# Refining a minibinder along the strands of UreE

A tyrosine, with a broad ring for packing and a hydroxyl for hydrogen bonding, stands out from one strand of the binding site on UreE, a urease accessory protein from a Desulfovibrionaceae bacterium. Nearby runs another strand, rich in alanine and valine. The sequence used here may represent a single domain of the protein.

Target sequence: MLKIVRRCEQCATDEQACGLTLGFEERRKSRQKVRLDDGREAALHLPRGTVLRQGDVLEAEGGERVVVRAEAERLSYVLCPDPAALARLCYHLGNRHHPVQIEGERVFYPAGPVIDAMVAELGHAVAAVSAAFEPECGAHRH

Starting sequence of the 81-residue minibinder: GSSSSSEASEREVADEALRLFWQLRRLVRESPRPDSEAKRQAREELRKVRQKSGQGFDAEDAREIAAVLRRRIEAMEREAQ

The two are predicted to dock like this:
Amino acid sequence: MLKIVRRCEQCATDEQACGLTLGFEERRKSRQKVRLDDGREAALHLPRGTVLRQGDVLEAEGGERVVVRAEAERLSYVLCPDPAALARLCYHLGNRHHPVQIEGERVFYPAGPVIDAMVAELGHAVAAVSAAFEPECGAHRH
Amino acid sequence: GSSSSSEASEREVADEALRLFWQLRRLVRESPRPDSEAKRQAREELRKVRQKSGQGFDAEDAREIAAVLRRRIEAMEREAQ
């Protein structure tokens, strides 16, 4: 079983490197068994607290490199050009412990009927999208 | 699969519907007229879009929503002239 032991910060992407496609909840688990895109089983043994992002290059014992791909997930999003309204929305979502991805005027979050209804009640229109989810981290810096 | 280029197009359609929603909402809020047919129709359309948002609208819905919102915005802008 391939043992993946580090995230490589200076590695060039190999066009033939095997991919590792993971959803958001999986990308937060630094210690776990995973299945590579070629079907091989592998073990993640990364430092605790490591959160994997799209395009991260990982290195296994023996030197093989693996590229992280963020799996598309069912998301909802709003586009809010009013900065005060955007801030209030993010406050309400954060207060309820909902993870959010903020990209300029857009806020993305995992789709769900209760959350979507709440966001609509706050006065927003809500669209659905299938996309990679890379939400805001806590207060830690990289 | 050909869905990746379709996803970009679908996001662009959804983005437009969402921008138009905010534009119309702003026009209604800032309109000095107390009550007009254009303003009434705009309020009703905003309500309908929020109701659809309880399940998050997809790209097909977004196209229809954008088309109606553009007509409401044009009506509000003509009235303001």

The structures were all computed rather than measured, so every effect on binding should be read as a prediction.

At the start, the binder's first helix lay across the target's Tyr77 and Leu79, with binder Asp15 forming a salt bridge to target Arg106. Binder Trp22 rested on the target's Cys80, Pro81 and Asp82 and hydrogen-bonded to the Leu79 backbone. The second helix and the loop after it followed the target from Gly123 to Ala128. Below, residues numbered 74 or higher belong to the target, and lower numbers to the binder. Each trial applied one or more replacements to the running best, initially the starting design.

## The first helix and Tyr77

Trial 1 combined E7H, L18E and R50M. The predicted affinity of this variant trailed that of the running best by a wide margin, and it could not be placed on the target with confidence. Glu7 had only grazed Ser130 and Arg50 had leaned on Gly123, whereas Leu18 had nestled among the target's Tyr77, Val78, Leu79 and Ala125. Burying a carboxylate in that greasy patch is a plausible cause, though the replacements were not tested separately.

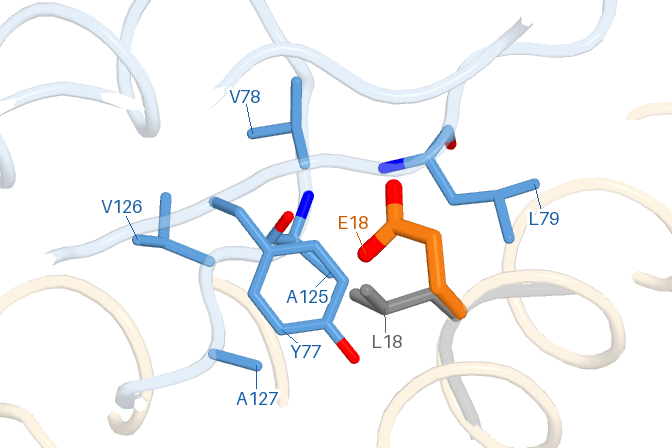
L18E, laid onto the earlier design's pose near Tyr77, Val78, Leu79 and Ala125, with the old side chain gray, the new one orange and target residues blue. These views use one predicted model apiece and draw its polar contacts as dashes; the text follows the consensus of the predictions, so the two can differ.

In trial 2, with R11K, modelled binding came out stronger than for the running best. Lysine kept the arginine's contact with target Phe108 but lost a backbone hydrogen bond with Tyr77. Next door, binder Glu10 gained a salt bridge to target Arg74 and settled against Val129. The slimmer side chain may have let this end of the helix seat more comfortably. R11K was carried forward.

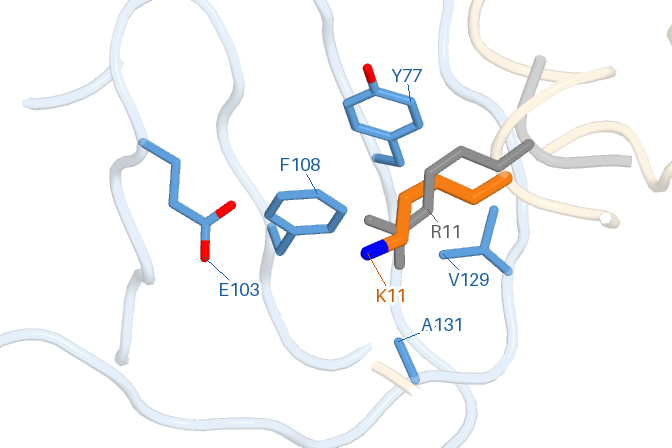
R11K with the target's Tyr77, Glu103 and Phe108.

## The loop along the strand edge

Trial 3 made F57L, and predicted affinity went down. Phe57 had covered the target's Val126 and Ala127 while its main chain hydrogen-bonded to those of Val126 and Ala128, much as neighboring strands pair in a sheet. Leucine preserved the pairing but no longer packed against Val126, and Glu10 lost its hold on Arg74, Val129 and the Ser130 backbone. A flat ring probably covers this low, nonpolar surface better than a branched side chain.

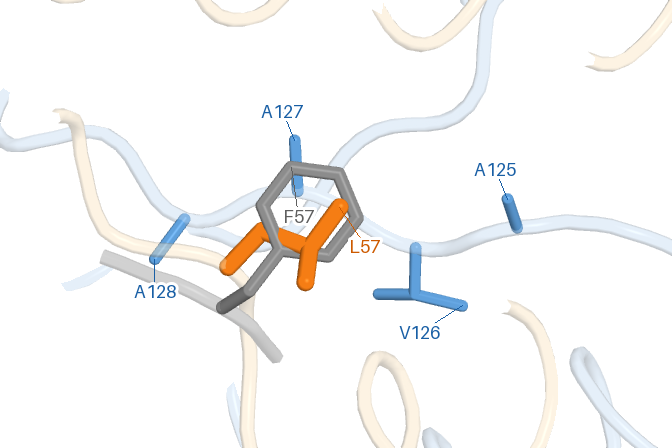
F57L beside target residues Ala125 to Ala128.

Trial 4 tested F57Y, which also seemed to hurt binding in the prediction. The ring still lay on Val126 and Ala127, and the main chain still paired with Ala128, but the backbone hydrogen bond with Val126 was gone. The added hydroxyl may be awkward to accommodate where the target offers mostly small hydrophobic groups.

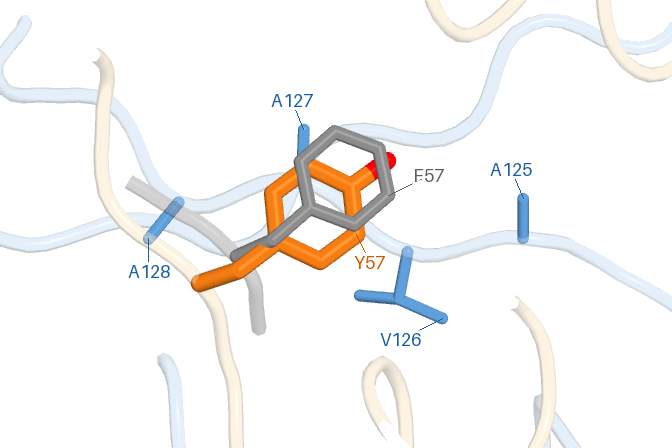
F57Y beside the target's Val126, Ala127 and Ala128.

Trial 5 brought together G54A, Q55G and G56P. The affinity computed for them fell short of the running best's. The original residues had merely brushed the target around Asp116. Afterward, positions 54 and 55 had no lasting contact, while Pro56 pressed against Asp116 and Val126 through Ala128. That added packing does not explain the loss. Proline may have strained a loop that needs to align with the strand, but its effect was not isolated.

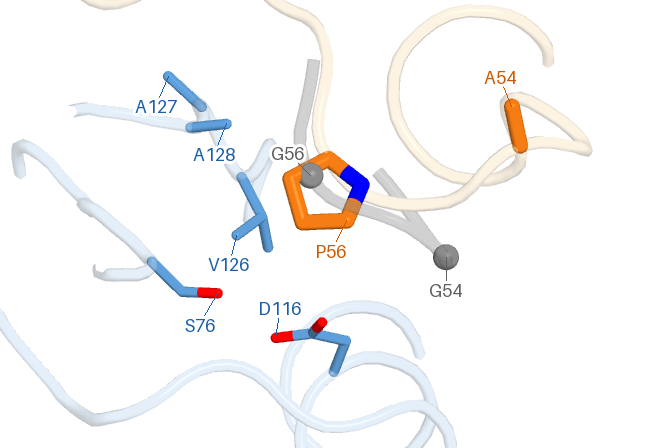
G56P and G54A near the target's Asp116 and Val126 to Ala128.

## Where the first helix meets the strands

With L18F, F21R and F57Y in trial 6, binding was predicted to be weaker than for the running best. Phe18 retained the leucine's partners and also reached Ala127, and Tyr57 kept the phenylalanine's contacts. Arg21 stayed on Ala125 but gave up packing against His124, instead hydrogen-bonding to the Gly123 backbone, which binder Arg25 released. The new arginine may thus have merely displaced an existing bond. F57Y had already been unfavorable alone, so the other replacements cannot be judged from this result.

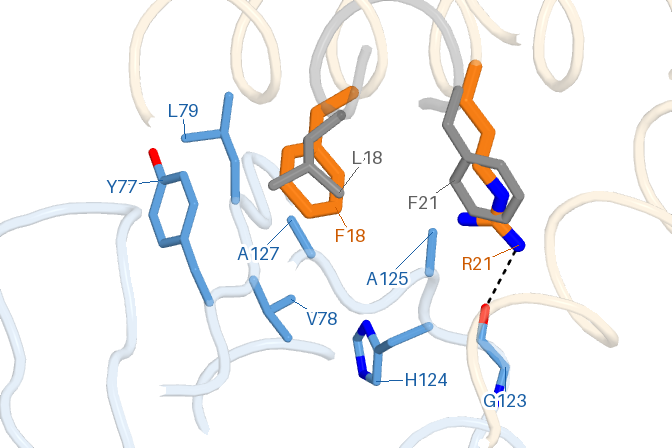
L18F and F21R with the target's Tyr77, Leu79, Gly123, His124 and Ala125.

For the variant of trial 7, carrying E10D, A14M and F57Y, predicted affinity dropped sharply. Asp10 kept none of the glutamate's contacts with Arg74, Val129 and Ser130, perhaps for lack of reach. Ala14 had sat against Tyr77, whereas the longer methionine touched Ala127. Tyr57 lost its backbone pairing, and Lys11 left Phe108. Together these changes suggest that the binder had shifted on the strands.

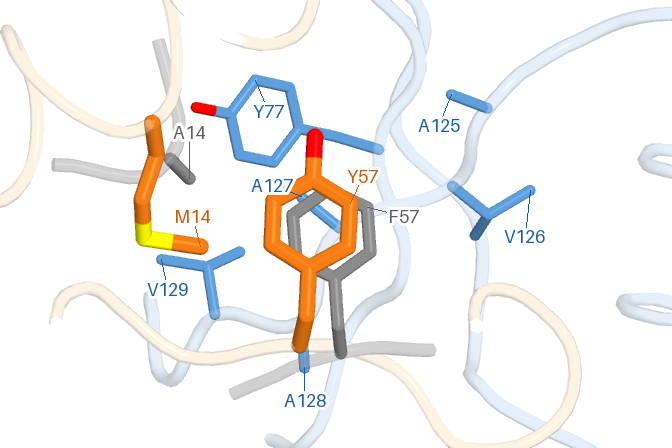
F57Y and A14M with the target's Tyr77 and Ala125 to Val129.

Trial 8 made E10L alone, which appeared to impair modelled binding. Leucine had no persistent contact with the target, forfeiting the Arg74 salt bridge, the packing on Val129 and the hydrogen bond to the Ser130 backbone. This edge of the site seems to suit a side chain with both reach and a polar tip.

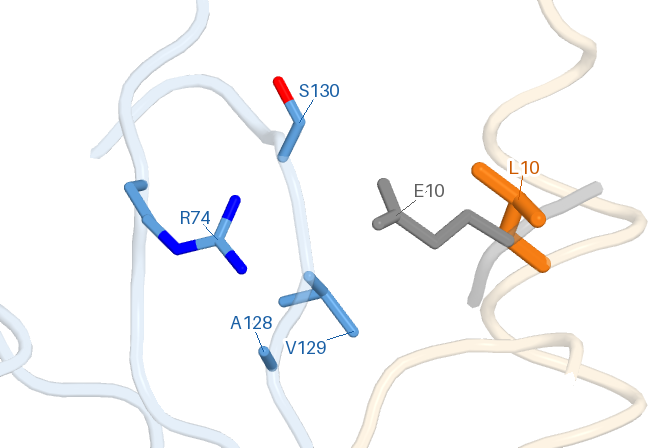
E10L near the target's Arg74, Val129 and Ser130.

## Around the rim of the interface

In trial 9, the affinity predicted with R33H roughly equalled that of the running best. Position 33 lies in a binder loop, and neither arginine nor histidine engaged the target there, which fits the lack of effect. The replacement was not kept.

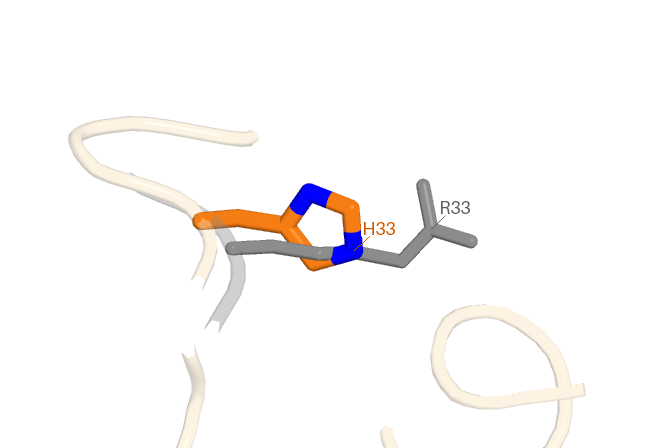
R33H, with no target residue close enough to be drawn.

With G1K, K11N and F21M in trial 10, computed binding came out far weaker, and no reliable bound arrangement emerged. Gly1, at the binder's tip, had been free of the target, but Lys11 had rested on Phe108 and Phe21 on His124 and Ala125. Shortening one side chain and removing the other's ring may have loosened the helix at separate points, though their shares are unknown.

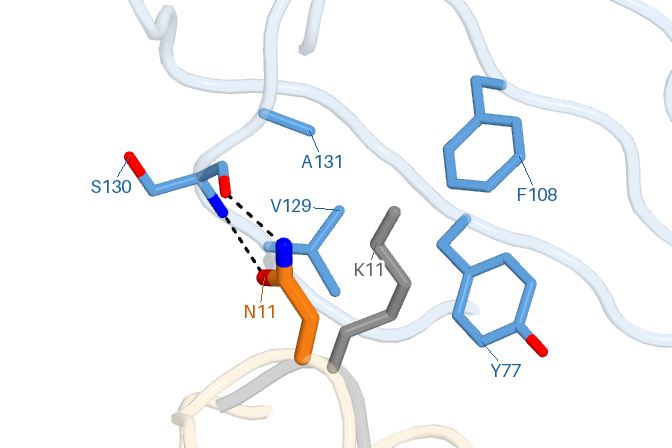
K11N with the target's Tyr77, Phe108 and Val129.

Trial 11 joined E10P, R50N and F57V, and predicted affinity fell steeply. Pro10 lost the glutamate's contacts, and proline also tends to disrupt helices. Val57 kept only the backbone pairing with Ala128. Asn50 traded the arginine's contact with Gly123 for packing on Ala120 and hydrogen bonds to the backbones of Ala120 and His124. Whatever those bonds offered, it apparently did not make up for the losses.

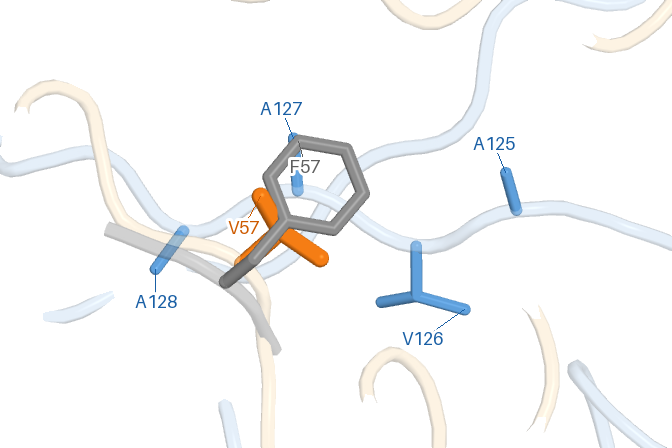
F57V beside target residues Ala125 to Ala128.

## The hydrophobic center and its polar neighbors

Trial 12 isolated L18F, which seemed not to matter for predicted binding. The ring kept Tyr77, Val78, Leu79 and Ala125 and extended to Val126 and Ala127, while binder Arg19 slipped off Leu79. The patch apparently had room for a larger hydrophobic residue without rewarding it. Leucine stayed, and this result made L18F a less likely cause of the decline in trial 6.

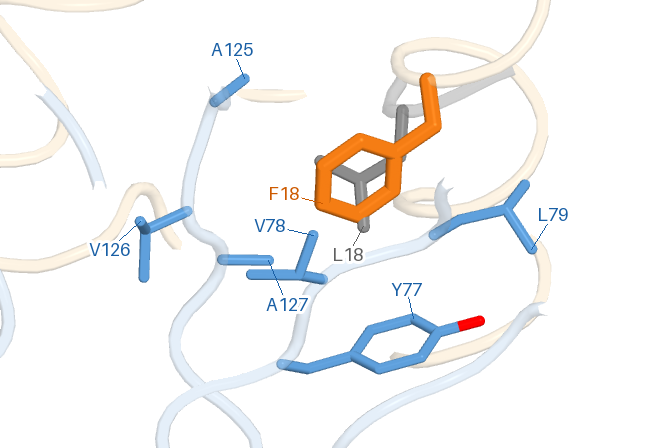
L18F among the target's Tyr77 to Leu79 and Ala125 to Ala127.

Trial 13 combined D15E, L18M and F57H, and the modelled affinity lagged far behind that of the running best. Glu15 preserved the aspartate's hydrogen bond to Tyr77 and salt bridge to Arg106, and Met18 touched the same residues as leucine. His57, however, lost both the packing and the backbone pairing, and Glu10 came away too. The contacts point toward the smaller, more polar ring at position 57, although no variant tested it alone.

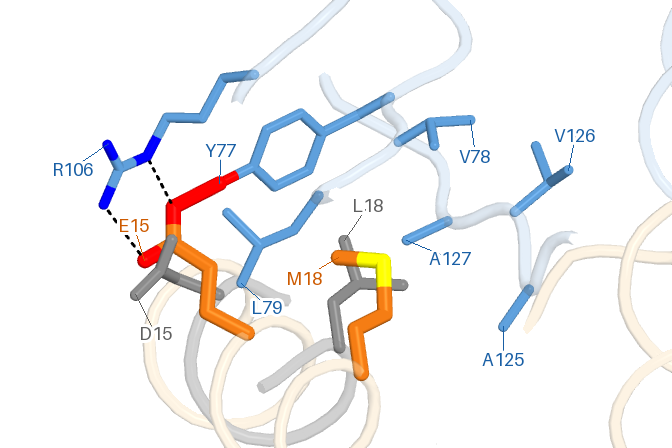
L18M and D15E with the target's Tyr77, Leu79, Arg106 and Ala125.

With S53G in trial 14, predicted binding came out about level with the running best. Ser53, in the second helix, had lain against Ala125 and Val126 and hydrogen-bonded to the Val126 backbone. Glycine only skimmed Asp116 and Val126. The contacts do not explain why this loss cost so little. Serine was retained.

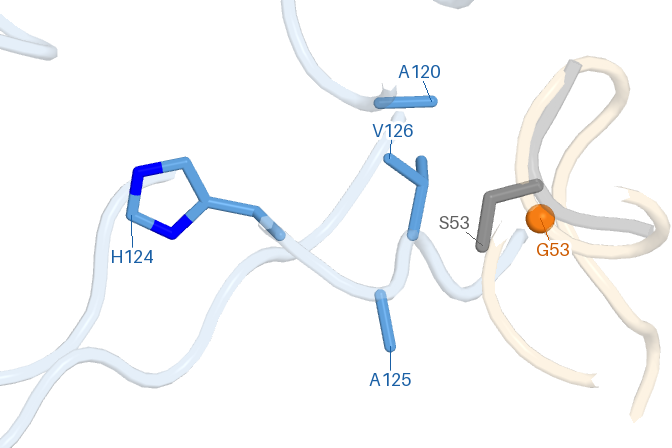
S53G near the target's His124, Ala125 and Val126.

Trial 15 introduced D15N, F21L and G56N, and computed affinity went down greatly. Asn15 still hydrogen-bonded to Tyr77 but, being neutral, could not form the salt bridge with Arg106. Leu21 left His124 and scarcely reached Ala125. The links from Glu10 to Arg74, Trp22 to Asp82 and Arg25 to Gly123 also disappeared. Asn56 gained a hydrogen bond to Asp116 and packing on Val126, but any benefit was presumably swamped by the losses along the first helix.

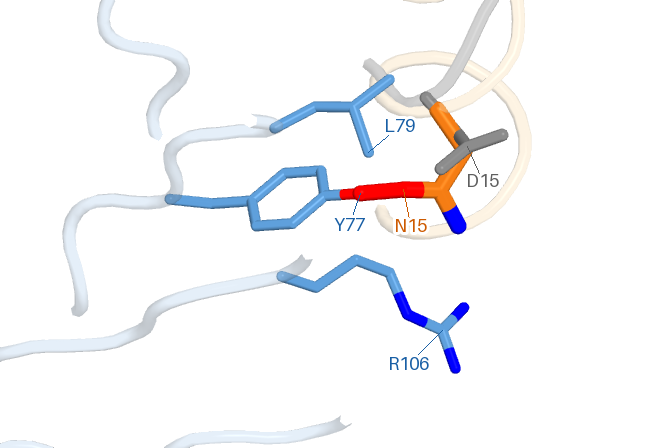
D15N with the target's Tyr77, Leu79 and Arg106.

In trial 16, A14T, D15E and L18K together seemed to hurt predicted binding severely, leaving the binder's placement uncertain. All of the original residues had touched Tyr77. Threonine added branching where a small alanine had fitted, and lysine put a charge into the hydrophobic center. The resemblance to trial 1 suggests that position 18 tolerates neither sign of charge, though both trials included other replacements.

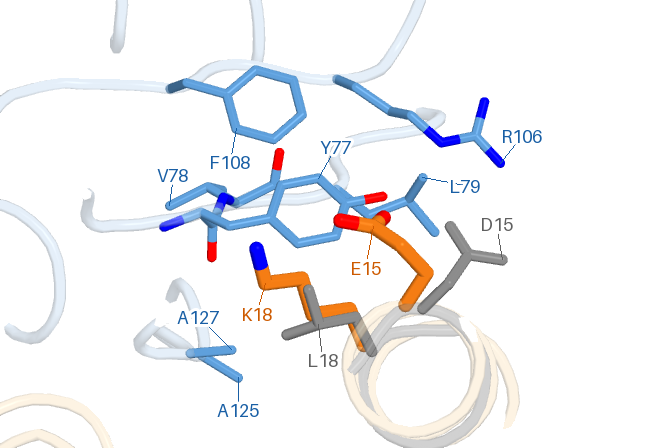
L18K and D15E, laid onto the earlier design's pose near Tyr77, Leu79 and Arg106.

## The second helix and its adjoining loop

Trial 17 made R19I, F57Y and D58S, whose predicted affinity was far below that of the running best. Ile19 kept the contact with Leu79 and removed a positive charge from beside target Arg106, which might have been expected to help. But Tyr57 held on only at Val126, Ser58 lost the aspartate's faint contact with Ala128, and Glu10 detached. Every variant with tyrosine at position 57 had fared worse, so this trial said little about R19I itself.

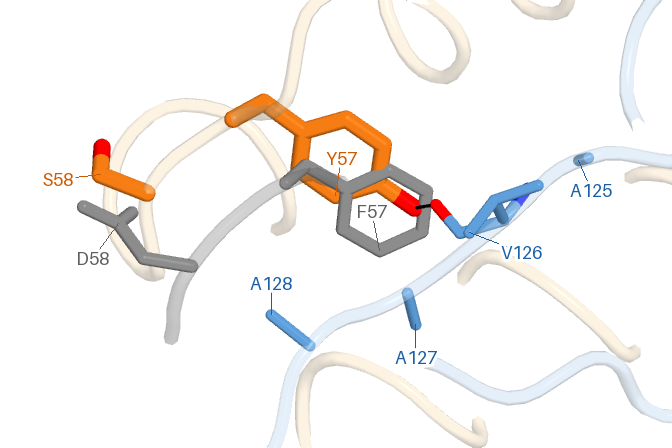
F57Y and D58S beside target residues Ala125 to Ala128.

With R50F in trial 18, modelled binding was weaker than for the running best. Like the arginine, the new ring touched Gly123, and it also reached His124, which binder Phe21 then ceased to contact. The two rings may have competed for the same small surface.

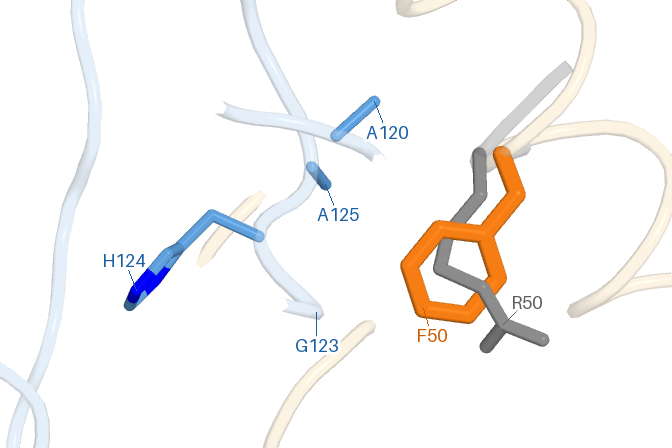
R50F near the target's Ala120, Gly123 and His124.

Trial 19 combined A42G, G54A and G56S, and predicted affinity went up. Position 42 remained clear of the target. Where the glycines had made only glancing contact, Ala54 now rested on Ala117, and Ser56 hydrogen-bonded to Asp116 while fitting against Val126 and Ala128. Leu18 also reached Ala127, and Phe57 reached Ala125. Small side chains may have filled gaps here without disturbing the strand pairing. No single replacement can take the credit, especially since G54A also appeared in the unfavorable trial 5. All were carried forward.

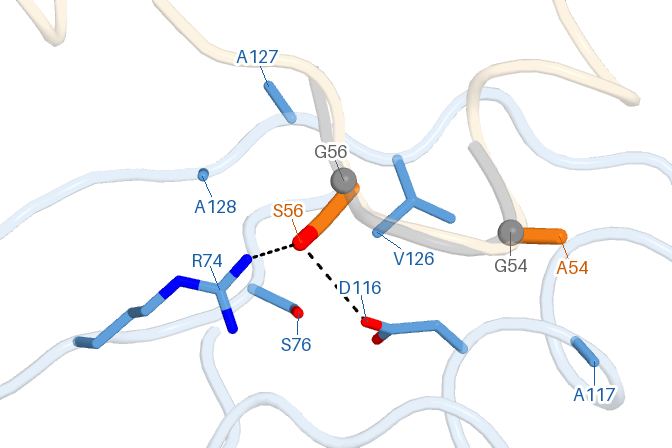
G56S and G54A with the target's Asp116, Ala117, Val126 and Ala128.

## The interface as a whole

The best design overall carried R11K, A42G, G54A and G56S. It was predicted to bind better than the starting design, with a confidently modelled interface.

Final sequence: GSSSSSEASEKEVADEALRLFWQLRRLVRESPRPDSEAKRQGREELRKVRQKSAQSFDAEDAREIAAVLRRRIEAMEREAQ

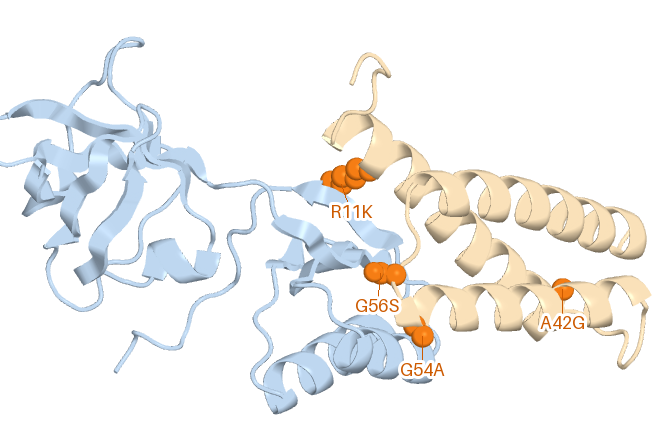
The whole final complex, with the target pale blue, the binder pale orange and the side chains that differ from the start as orange spheres.

The predictions favor a hydrophobic residue at binder position 18, either leucine or phenylalanine, against the target's Tyr77, Val78, Leu79 and Ala125. They also favor phenylalanine at 57, covering Ala125 to Ala127 while its backbone pairs with Val126 and Ala128. Lysine was preferred to arginine at 11, beside Phe108. Glutamate suited position 10, near Val129 and Ser130, although its salt bridge to Arg74 was absent from the final model.

Evidence from combined replacements supports a small residue at 14, an acid at 15 facing Tyr77 and Arg106, an aromatic ring at 21, and alanine at 54 with serine at 56 near Ala117 and Asp116. Trp22 and Arg25 contributed contacts but were never replaced.

The predictions argue against leucine or tyrosine at 57, leucine at 10 and phenylalanine at 50, and less directly against charge at 18 or proline at 10 or 56. Extra contacts alone were a poor guide, and the favored designs kept the first helix seated on Tyr77 and the loop paired with the target's strand.